Researcher: The target is a cupin domain-containing protein from Vibrio, and the binder is a nanobody.

Target sequence: MNKHITMHLDNLTSYLKDKPSAEFEPLGFKGWRGRAVEASGLFTFMFDIAPDSEPYPLHTDHSAWLAYVIKGSGTLLGGTEPEDVTCEAKFQAGDYITFDPSTPHAWRNDKVSTQILFMKVA

Starting nanobody: QVQLVESGGGVVQAGGSLRLSCAASGSTSGVFLMAWYRQAPGNVRRLVAAIVIPFGGTNYEDSVRGRFTISRDNAENTVSLQMNSLKPEDTAIYYCNVVYYDTSTRKNKDSWGQGTQVTVSS

The two are predicted to dock like this:
């Protein structure tokens, strides 16, 4: 069971607190689940992507995001329309991905279980 | 925690258009999924459209793809469903749903609107 561990300060001494992590929630796309955690001025969101997931459509986000690939692999697609892919890059576990604000992108799963953690300033 | 107020339902002739709105209030910073569901008489509530707030990915039930558009306005915490080319089979109660991170319980939760009736006459 994954945990949410918190280090606290009390009377100038640190102490630990843990709880089970939030459950993944279905997102309305086949094979896509997600969960959010907000703490310390950060919003984080983790995608959990099944091997048989449908493609994630081209989209933008007004926020800048930092992502880290926890497991799995896939292809990040750049372009202006779903049919007009102008660039792509493969990613794998251990990779960081950064998105400038309002950058159009999509991605394709390699038919493997994939988890990616996304983070932004809340 | 998160309260939802739906509006925009009504009666329209086949081929017409309606725009549904759902305003979210309360602790909205943790909202990561907004969706519209519908329930026709004698049927179960079914997903119509969903929008993932991180990255704005959208998905639609097959029968509405190309006719309905889900969108959101971050400044007003409002999700909308633009419904074009309406058919009698679109007649249903439409419900807004949001999924969010609740900081007090450290769990993902959801909230539902009261529902708004859409009636499409032939």
């Amino acid at each position: 069971m994954n945990k949410h561990i918190t280090m606290h300060l009390d009377n100038l001494t640190s102490y630990l607190k843990d709880k089970p992590s939030a459950e993944f929630e279905p997102l309305g796309f086949k094979g896509w689940r997600g969960r959010a955690v907000e703490a310390s001025g950060l919003f984080t969101f983790m995608f959990d992507i099944a091997p048989d997931s449908e493609p994630y459509p081209l989209h933008t986000d007004h926020s800048a995001w930092l992502a880290y690939v926890i497991k799995g692999s896939g292809t990040l697609l750049g372009g202006t329309e779903p049919e007009d892919v102008t660039c792509e890059a493969k990613f794998q576990a251990g990779d960081y991905i950064t998105f400038d604000p309002s950058t159009p992108h999509a991605w394709r799963n390699d038919k493997v279980s994939t988890q990616i953690l996304f983070m932004k300033v809340a | 925690q998160v309260q939802l107020v739906e509006s925009g339902g009504g009666v329209v002739q086949a081929g017409g258009s309606l725009r549904l709105s759902c305003a979210a209030s309360g602790s909205t910073s943790g909202v990561f999924l907004m969706a519209w569901y519908r329930q026709a008489p004698g049927n179960v509530r079914r997903l119509v459209a969903a929008i993932v707030i991180p990255f704005g990915g959208t998905n639609y039930e097959d029968s509405v793809r190309g006719r309905f558009t889900i969108s959101r306005d971050n400044a007003e915490n409002t999700v909308s469903l633009q419904m074009n080319s309406l058919k009698p089979e679109d007649t249903a109660i439409y419900y807004c749903n949001v999924v969010y991170y609740d900081t007090s319980t450290r769990k993902n939760k959801d909230s539902w609107g009261q529902g708004t009736q859409v009636t499409v006459s032939s």

What is the site like?

Modeller: It combines strands bearing the target's aromatic F43, F45, F47, W65 and F118 with loops that include E25 to F29 and H59 to D61. Numbering is sequential along each chain, without an antibody scheme. All structures and binding effects here are computed, not measured.

Researcher: The starting nanobody has no reliable placement on the target. What's the verdict on L33->F + Y101->K, in CDR1 and CDR3?

Modeller: Unfavourable, with weaker predicted binding. This variant also lacks a dependable pose, so contacts cannot explain the decline. The starting sequence remains the working design.

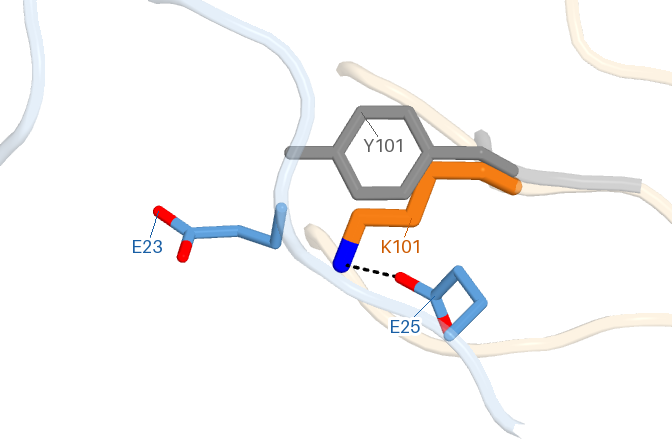
Y101->K near target E23 and E25, with the old binder laid onto the new pose, the old side chain gray, the new one orange and target residues blue. These views use one predicted model apiece and draw its polar contacts as dashes; the text goes by what most predictions agree on, which may be fewer bonds.

Researcher: Still without reliable contacts to go on, does F55->M + D110->N, in CDR2 and CDR3, tighten or loosen the modelled complex?

Modeller: It tightens it, and both changes are kept. A defined pose emerges: M55 rests against target H105 and F118, and its backbone hydrogen-bonds to target H59. N110 grazes target E25. Flexible methionine may fit better than a rigid ring, and asparagine removes a negative charge near a glutamate, but their contributions cannot be separated.

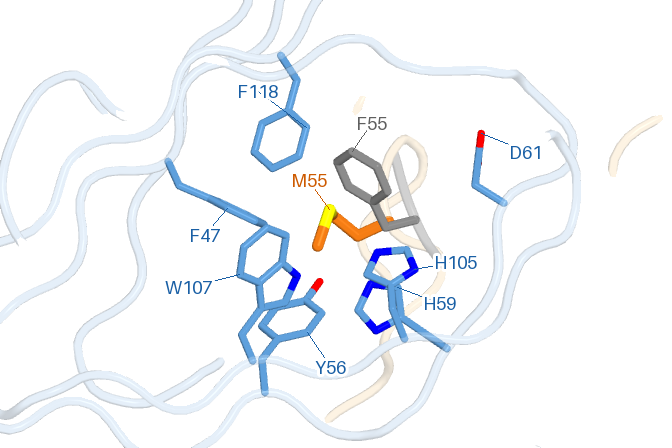
F55->M among target F47, H59, H105 and F118.

Researcher: T103 in CDR3 just brushes target E38. What happens to binding with T103->Q?

Modeller: Nothing really; predicted binding is roughly unchanged. Glutamine makes the same marginal contact, so its extra reach seems to add little. T103 stays.

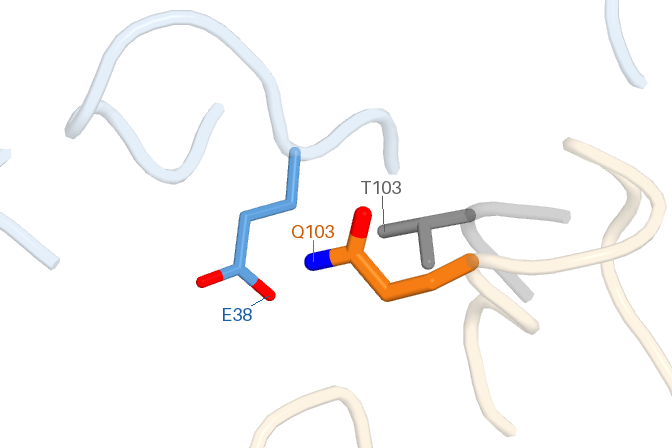
T103->Q beside target E38.

Researcher: In CDR2, P54 lies against target F43, F45 and W65, while G57 skims target F29, Y56 and H59. CDR1's G30 grazes target E38 and F43, and N110 grazes target E25. Compared with the working design, does G30->H + P54->L + G57->H + N110->S improve binding?

Modeller: No, predicted binding declines sharply, and none is kept. The nanobody can no longer be placed reliably. Larger side chains may crowd CDR2, but no contacts are available to identify a cause.

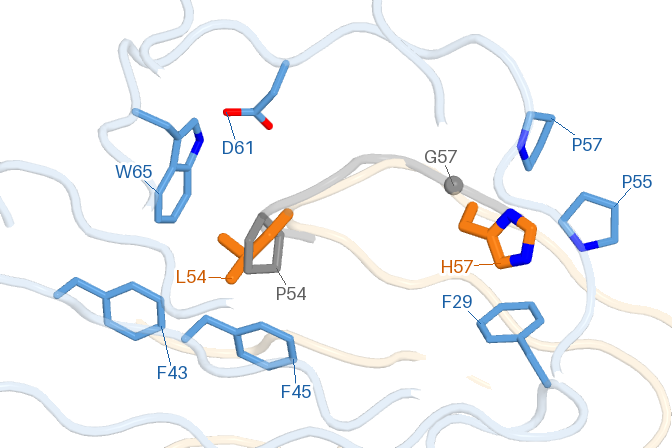
P54->L + G57->H with target F29, F43, F45 and W65.

Researcher: Take G30 alone, at the fringe of target E38 and F43. Does G30->Y favour binding or disfavour it?

Modeller: Neither, the prediction suggests. Tyrosine leans on both residues and hydrogen-bonds to E38. The cost of displacing water or restricting the loop may offset those contacts. G30 stays.

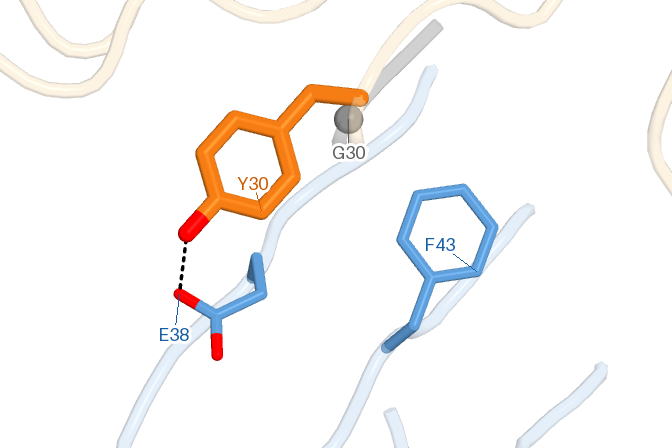
G30->Y beside target E38 and F43.

Researcher: CDR2's G56 lightly touches target H59 and T60, and CDR3's V99 sits against target E25. What's the verdict on G56->Y + V99->K?

Modeller: Favourable: predicted binding improves, and both carry forward. K99 lies along target E25 and P26, forming a salt bridge with E25. The new tyrosine only skims target Y56, H59, T60 and D61. Elsewhere, M55 gains backbone hydrogen bonds to target Y56 and D61, and N110 hydrogen-bonds to target E25. Charge pairing and a better-seated CDR2 could both contribute.

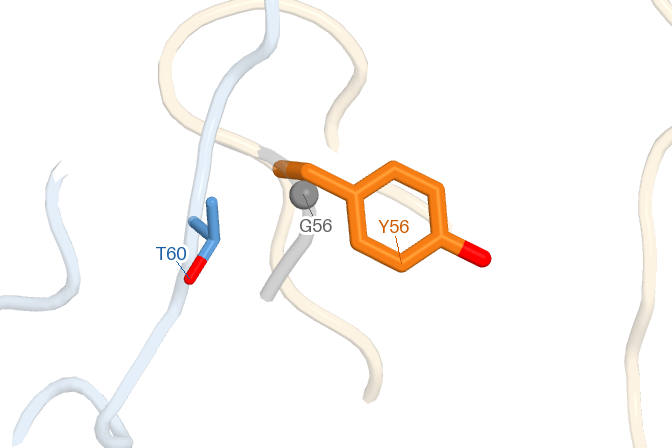
G56->Y near target T60.

Researcher: In CDR3, K107 has no lasting contact, while N108 rests on target R35 and hydrogen-bonds to the backbone of target A36. In the model, does K107->S + N108->D tighten or loosen the complex?

Modeller: It loosens the modelled complex greatly, so both are dropped. S107 grazes target A22, while D108 sits against it, close to the like-charged target E25. Binder N59 gains contact with target G28, but the hydrogen bonds from M55 to target Y56 and N110 to target E25 disappear. Charge repulsion and the lost A36 bond plausibly unseat CDR3.

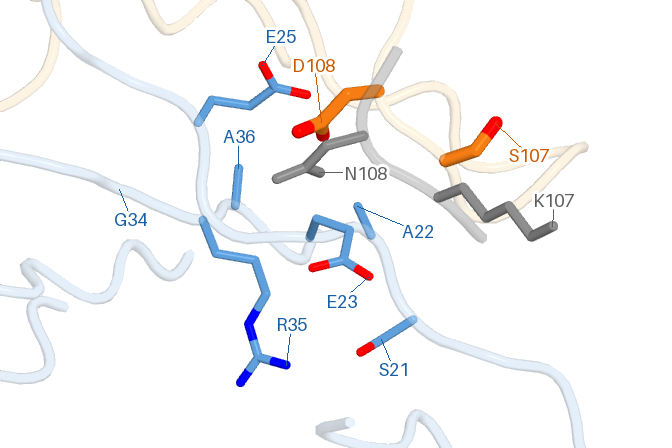
K107->S + N108->D with target A22, E25, R35 and A36.

Researcher: K107 still has no steady partner. What happens if we go with K107->R?

Modeller: Very little; expected binding is about the same. Arginine keeps the charge and only brushes target P20, S21 and A22. N110 loses its hydrogen bond to target E25, suggesting that bond is dispensable. K107 stays.

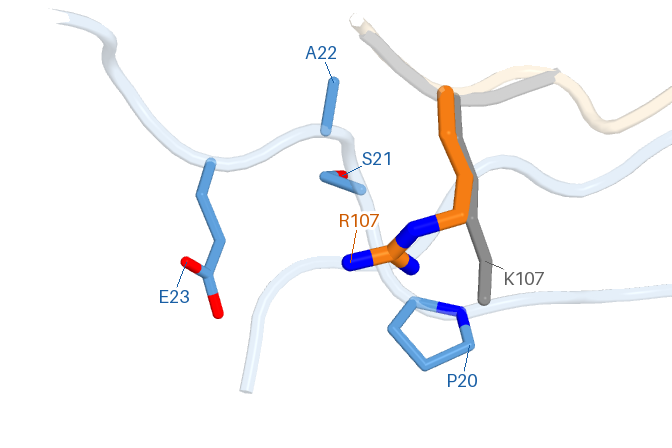
K107->R near target P20, S21, A22 and E23.

Researcher: CDR1's L33 rests against target L27. Does the L33->N version bind better than the working design?

Modeller: Yes, predicted binding improves, and N33 is adopted. It keeps the contact with target L27 and adds a hydrogen bond to that residue's backbone. The small amide probably helps by satisfying a polar group that leucine cannot. The gain comes despite K99 losing its salt bridge to target E25.

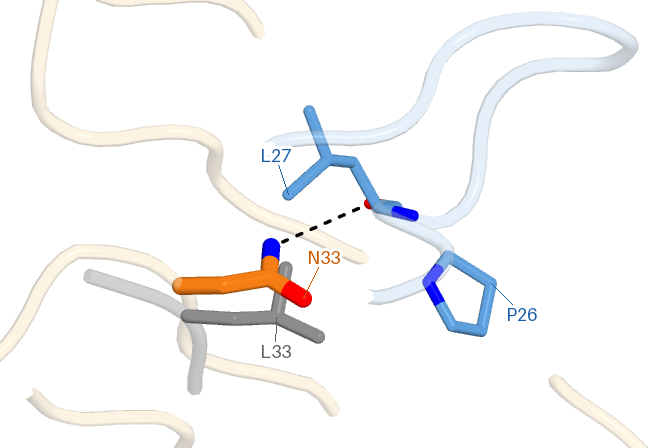
L33->N beside target P26 and L27.

Researcher: Now N33 holds target L27, P54 meets target F45 and W65, K99 lies along target E25 and P26, and N110 hydrogen-bonds to target E25. Does N33->F + P54->A + K99->R + N110->H favour binding or disfavour it?

Modeller: It strongly disfavours predicted binding, and all are discarded. F33 touches target L27 without the hydrogen bond. A54 and H110 preserve their predecessors' contacts, R99 bonds to the backbone of target P26, and N108 gains packing against target A36. However, binder F32 loses target E25 and L27, and N59 loses its bond to the backbone of target G28. A bulky ring at 33 may disturb the fit along this loop, though the other changes could share the blame.

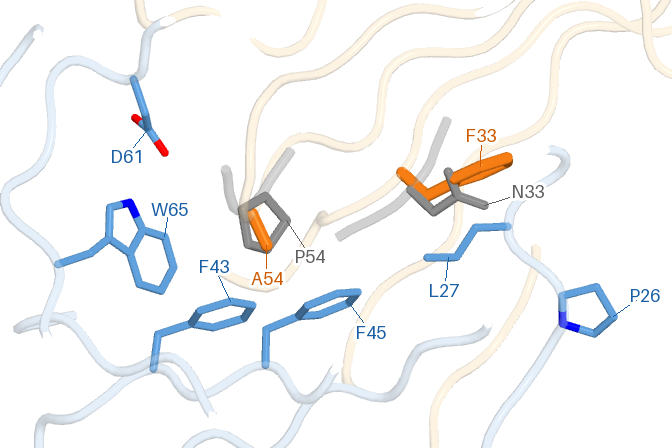
N33->F + P54->A with target L27, F43, F45 and W65.

Researcher: P54 contacts target F45 and W65, and T58, also in CDR2, skims target F29 and P57. What's the verdict on P54->V + T58->I?

Modeller: Neutral, with predicted binding about level. V54 additionally reaches target F43, F47 and F118, while I58 stays as peripheral as threonine. Valine seems tolerated among the aromatics, but touching more of them brings no clear gain here. The working design stands.

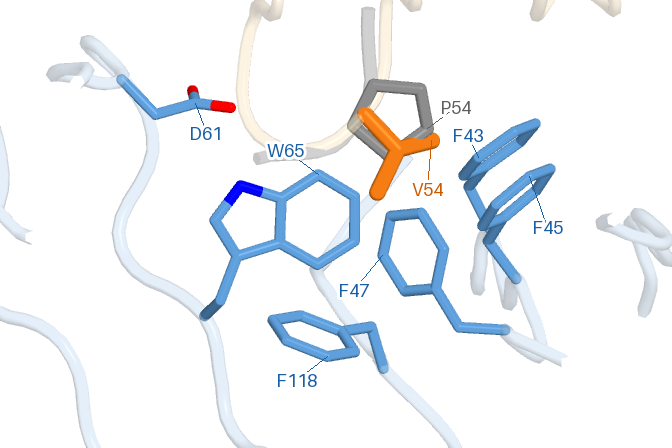
P54->V among target F43, F45, F47, W65 and F118.

Researcher: CDR2's I53 grazes target D61, and CDR3's Y101 lies across target A36, V37 and E38. Does I53->A + Y101->V tighten or loosen the complex?

Modeller: It loosens the modelled complex substantially, and neither is kept. A53 still grazes target D61, but V101 reaches only target A36. F32 loses target E25, and the hydrogen bonds from N33 to target L27 and M55 to target Y56 vanish. Valine is probably too short to cover that strand, although its effect is not isolated.

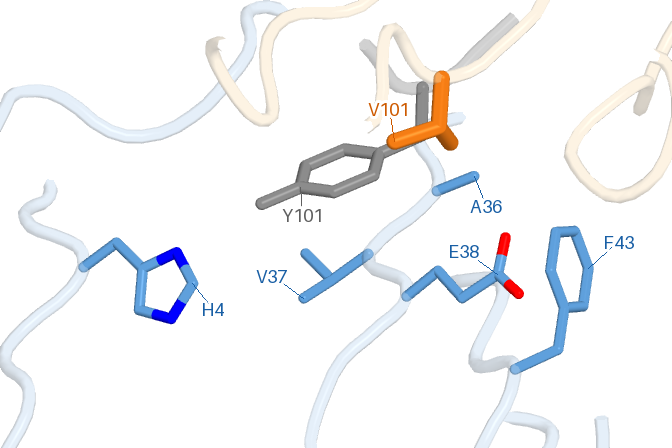
Y101->V beside target A36, V37 and E38.

Researcher: CDR1's F32 nestles against target E25, L27, A36 and F45. What happens to binding with F32->I?

Modeller: Predicted binding gets weaker, so F32 stays. Isoleucine contacts target R35, A36 and F45 but releases the loop residues. N33 loses packing against target L27, V52 loses target F47, and M55 loses its backbone bond to target D61. The broad ring apparently bridges loop and strands better than a branched side chain.

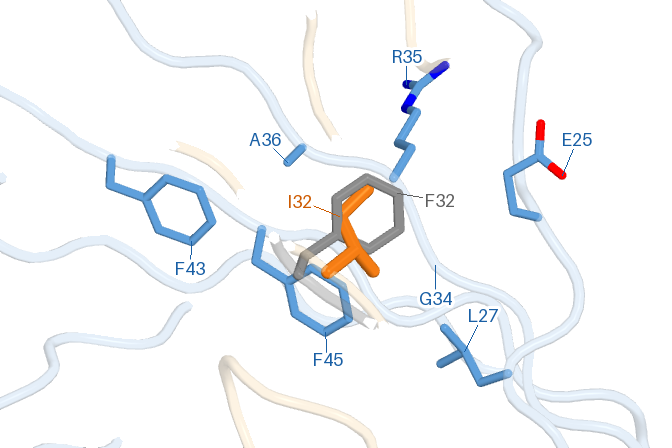
F32->I with target E25, L27, R35, A36 and F45.

Researcher: G57 now makes a backbone hydrogen bond to target Y56, and Y101 still covers target A36 to E38. Does G57->Y + Y101->R improve on the working design?

Modeller: No, predicted binding falls steeply, and both are rejected. Y57 leans on target F29 and Y56 without the backbone bond, and R101 retains only target A36. N33 loses its bond to target L27, while M55 loses target F47 and its bond to target Y56. Crowding at 57, loss of the ring at 101, or both may be responsible.

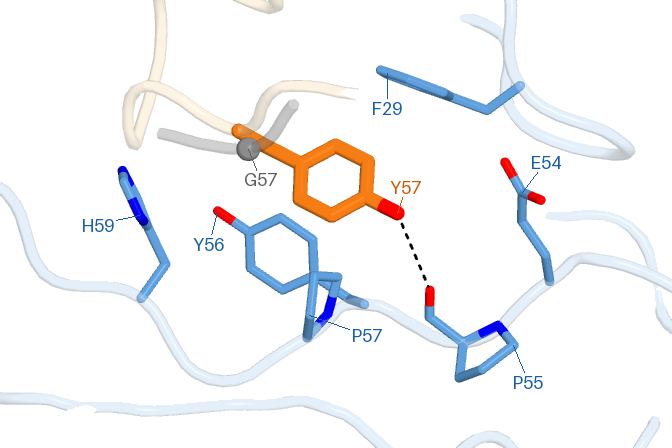
G57->Y near target F29, Y56, P57 and H59.

Researcher: In CDR2, V52 contacts target L27, F29, F47 and Y56, and P54 meets target F45 and W65. The binder's own Y56 makes a backbone bond to target H59, and T58 skims target F29 and P57. Does V52->M + P54->V + Y56->G + T58->I favour binding or disfavour it?

Modeller: It favours predicted binding, and all are adopted. M52 lies against target L27, F29 and F45, and V54 against target F43, F45 and W65. G56 makes a backbone bond to target Y56, while I58 remains marginal. M55 gains target F45 but loses its bond to target Y56; hydrogen bonds from N59 to target E54 and R106 to target T6 also go. Since P54->V + T58->I is neutral alone, methionine's reach or glycine's flexibility probably matters, perhaps in concert with that pair.

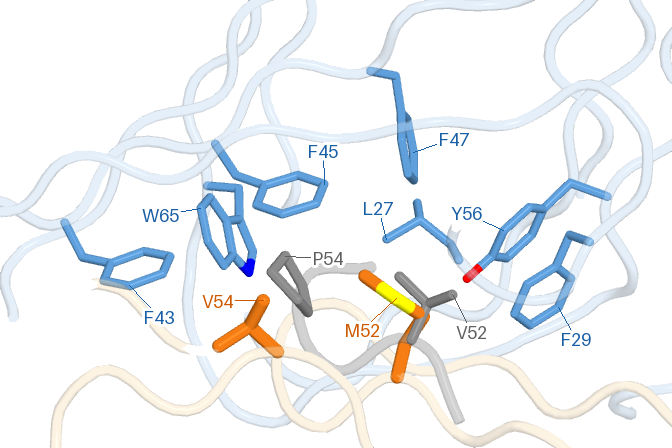
V52->M + P54->V among target L27, F29, F43, F45 and W65.

Researcher: Which design is best overall?

Modeller: That one, carrying L33->N + V52->M + P54->V + F55->M + T58->I + V99->K + D110->N. It is predicted to bind far better than the start, with a confidently modelled interface.

Final sequence: QVQLVESGGGVVQAGGSLRLSCAASGSTSGVFNMAWYRQAPGNVRRLVAAIMIVMGGINYEDSVRGRFTISRDNAENTVSLQMNSLKPEDTAIYYCNVKYYDTSTRKNKNSWGQGTQVTVSS

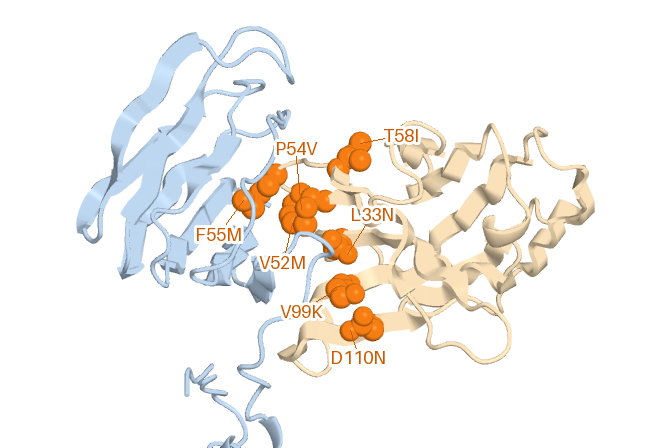
The whole final complex, with the target pale blue, the binder pale orange and side chains that differ from the start as orange spheres.

Researcher: What does this target want from a binder?

Modeller: The predictions favour nonpolar side chains in CDR2: M52 beside target L27 and F29, with V54 and flexible M55 against the aromatic strands. Backbone hydrogen bonds from M55 and G56 hold target H59, D61 and Y56.

The backbone of target L27 and G28 suits small amides, supplied by N33 and N59, while framework L47 and A50 rest on G28. Aromatic F32 bridges loop and strands, Y101 covers target A36 to E38, and N108 bonds to target A36. Near target E25, positive or neutral residues such as K99 and N110 fit, without requiring a salt bridge.

The predictions argue against swapping the ring at 32 for isoleucine. Less certainly, because those changes come in groups, they discourage phenylalanine at 33, bulky residues at 57, negative charge at 108 and replacing Y101. Larger side chains at peripheral positions 30, 103 and 107 bring no predicted benefit.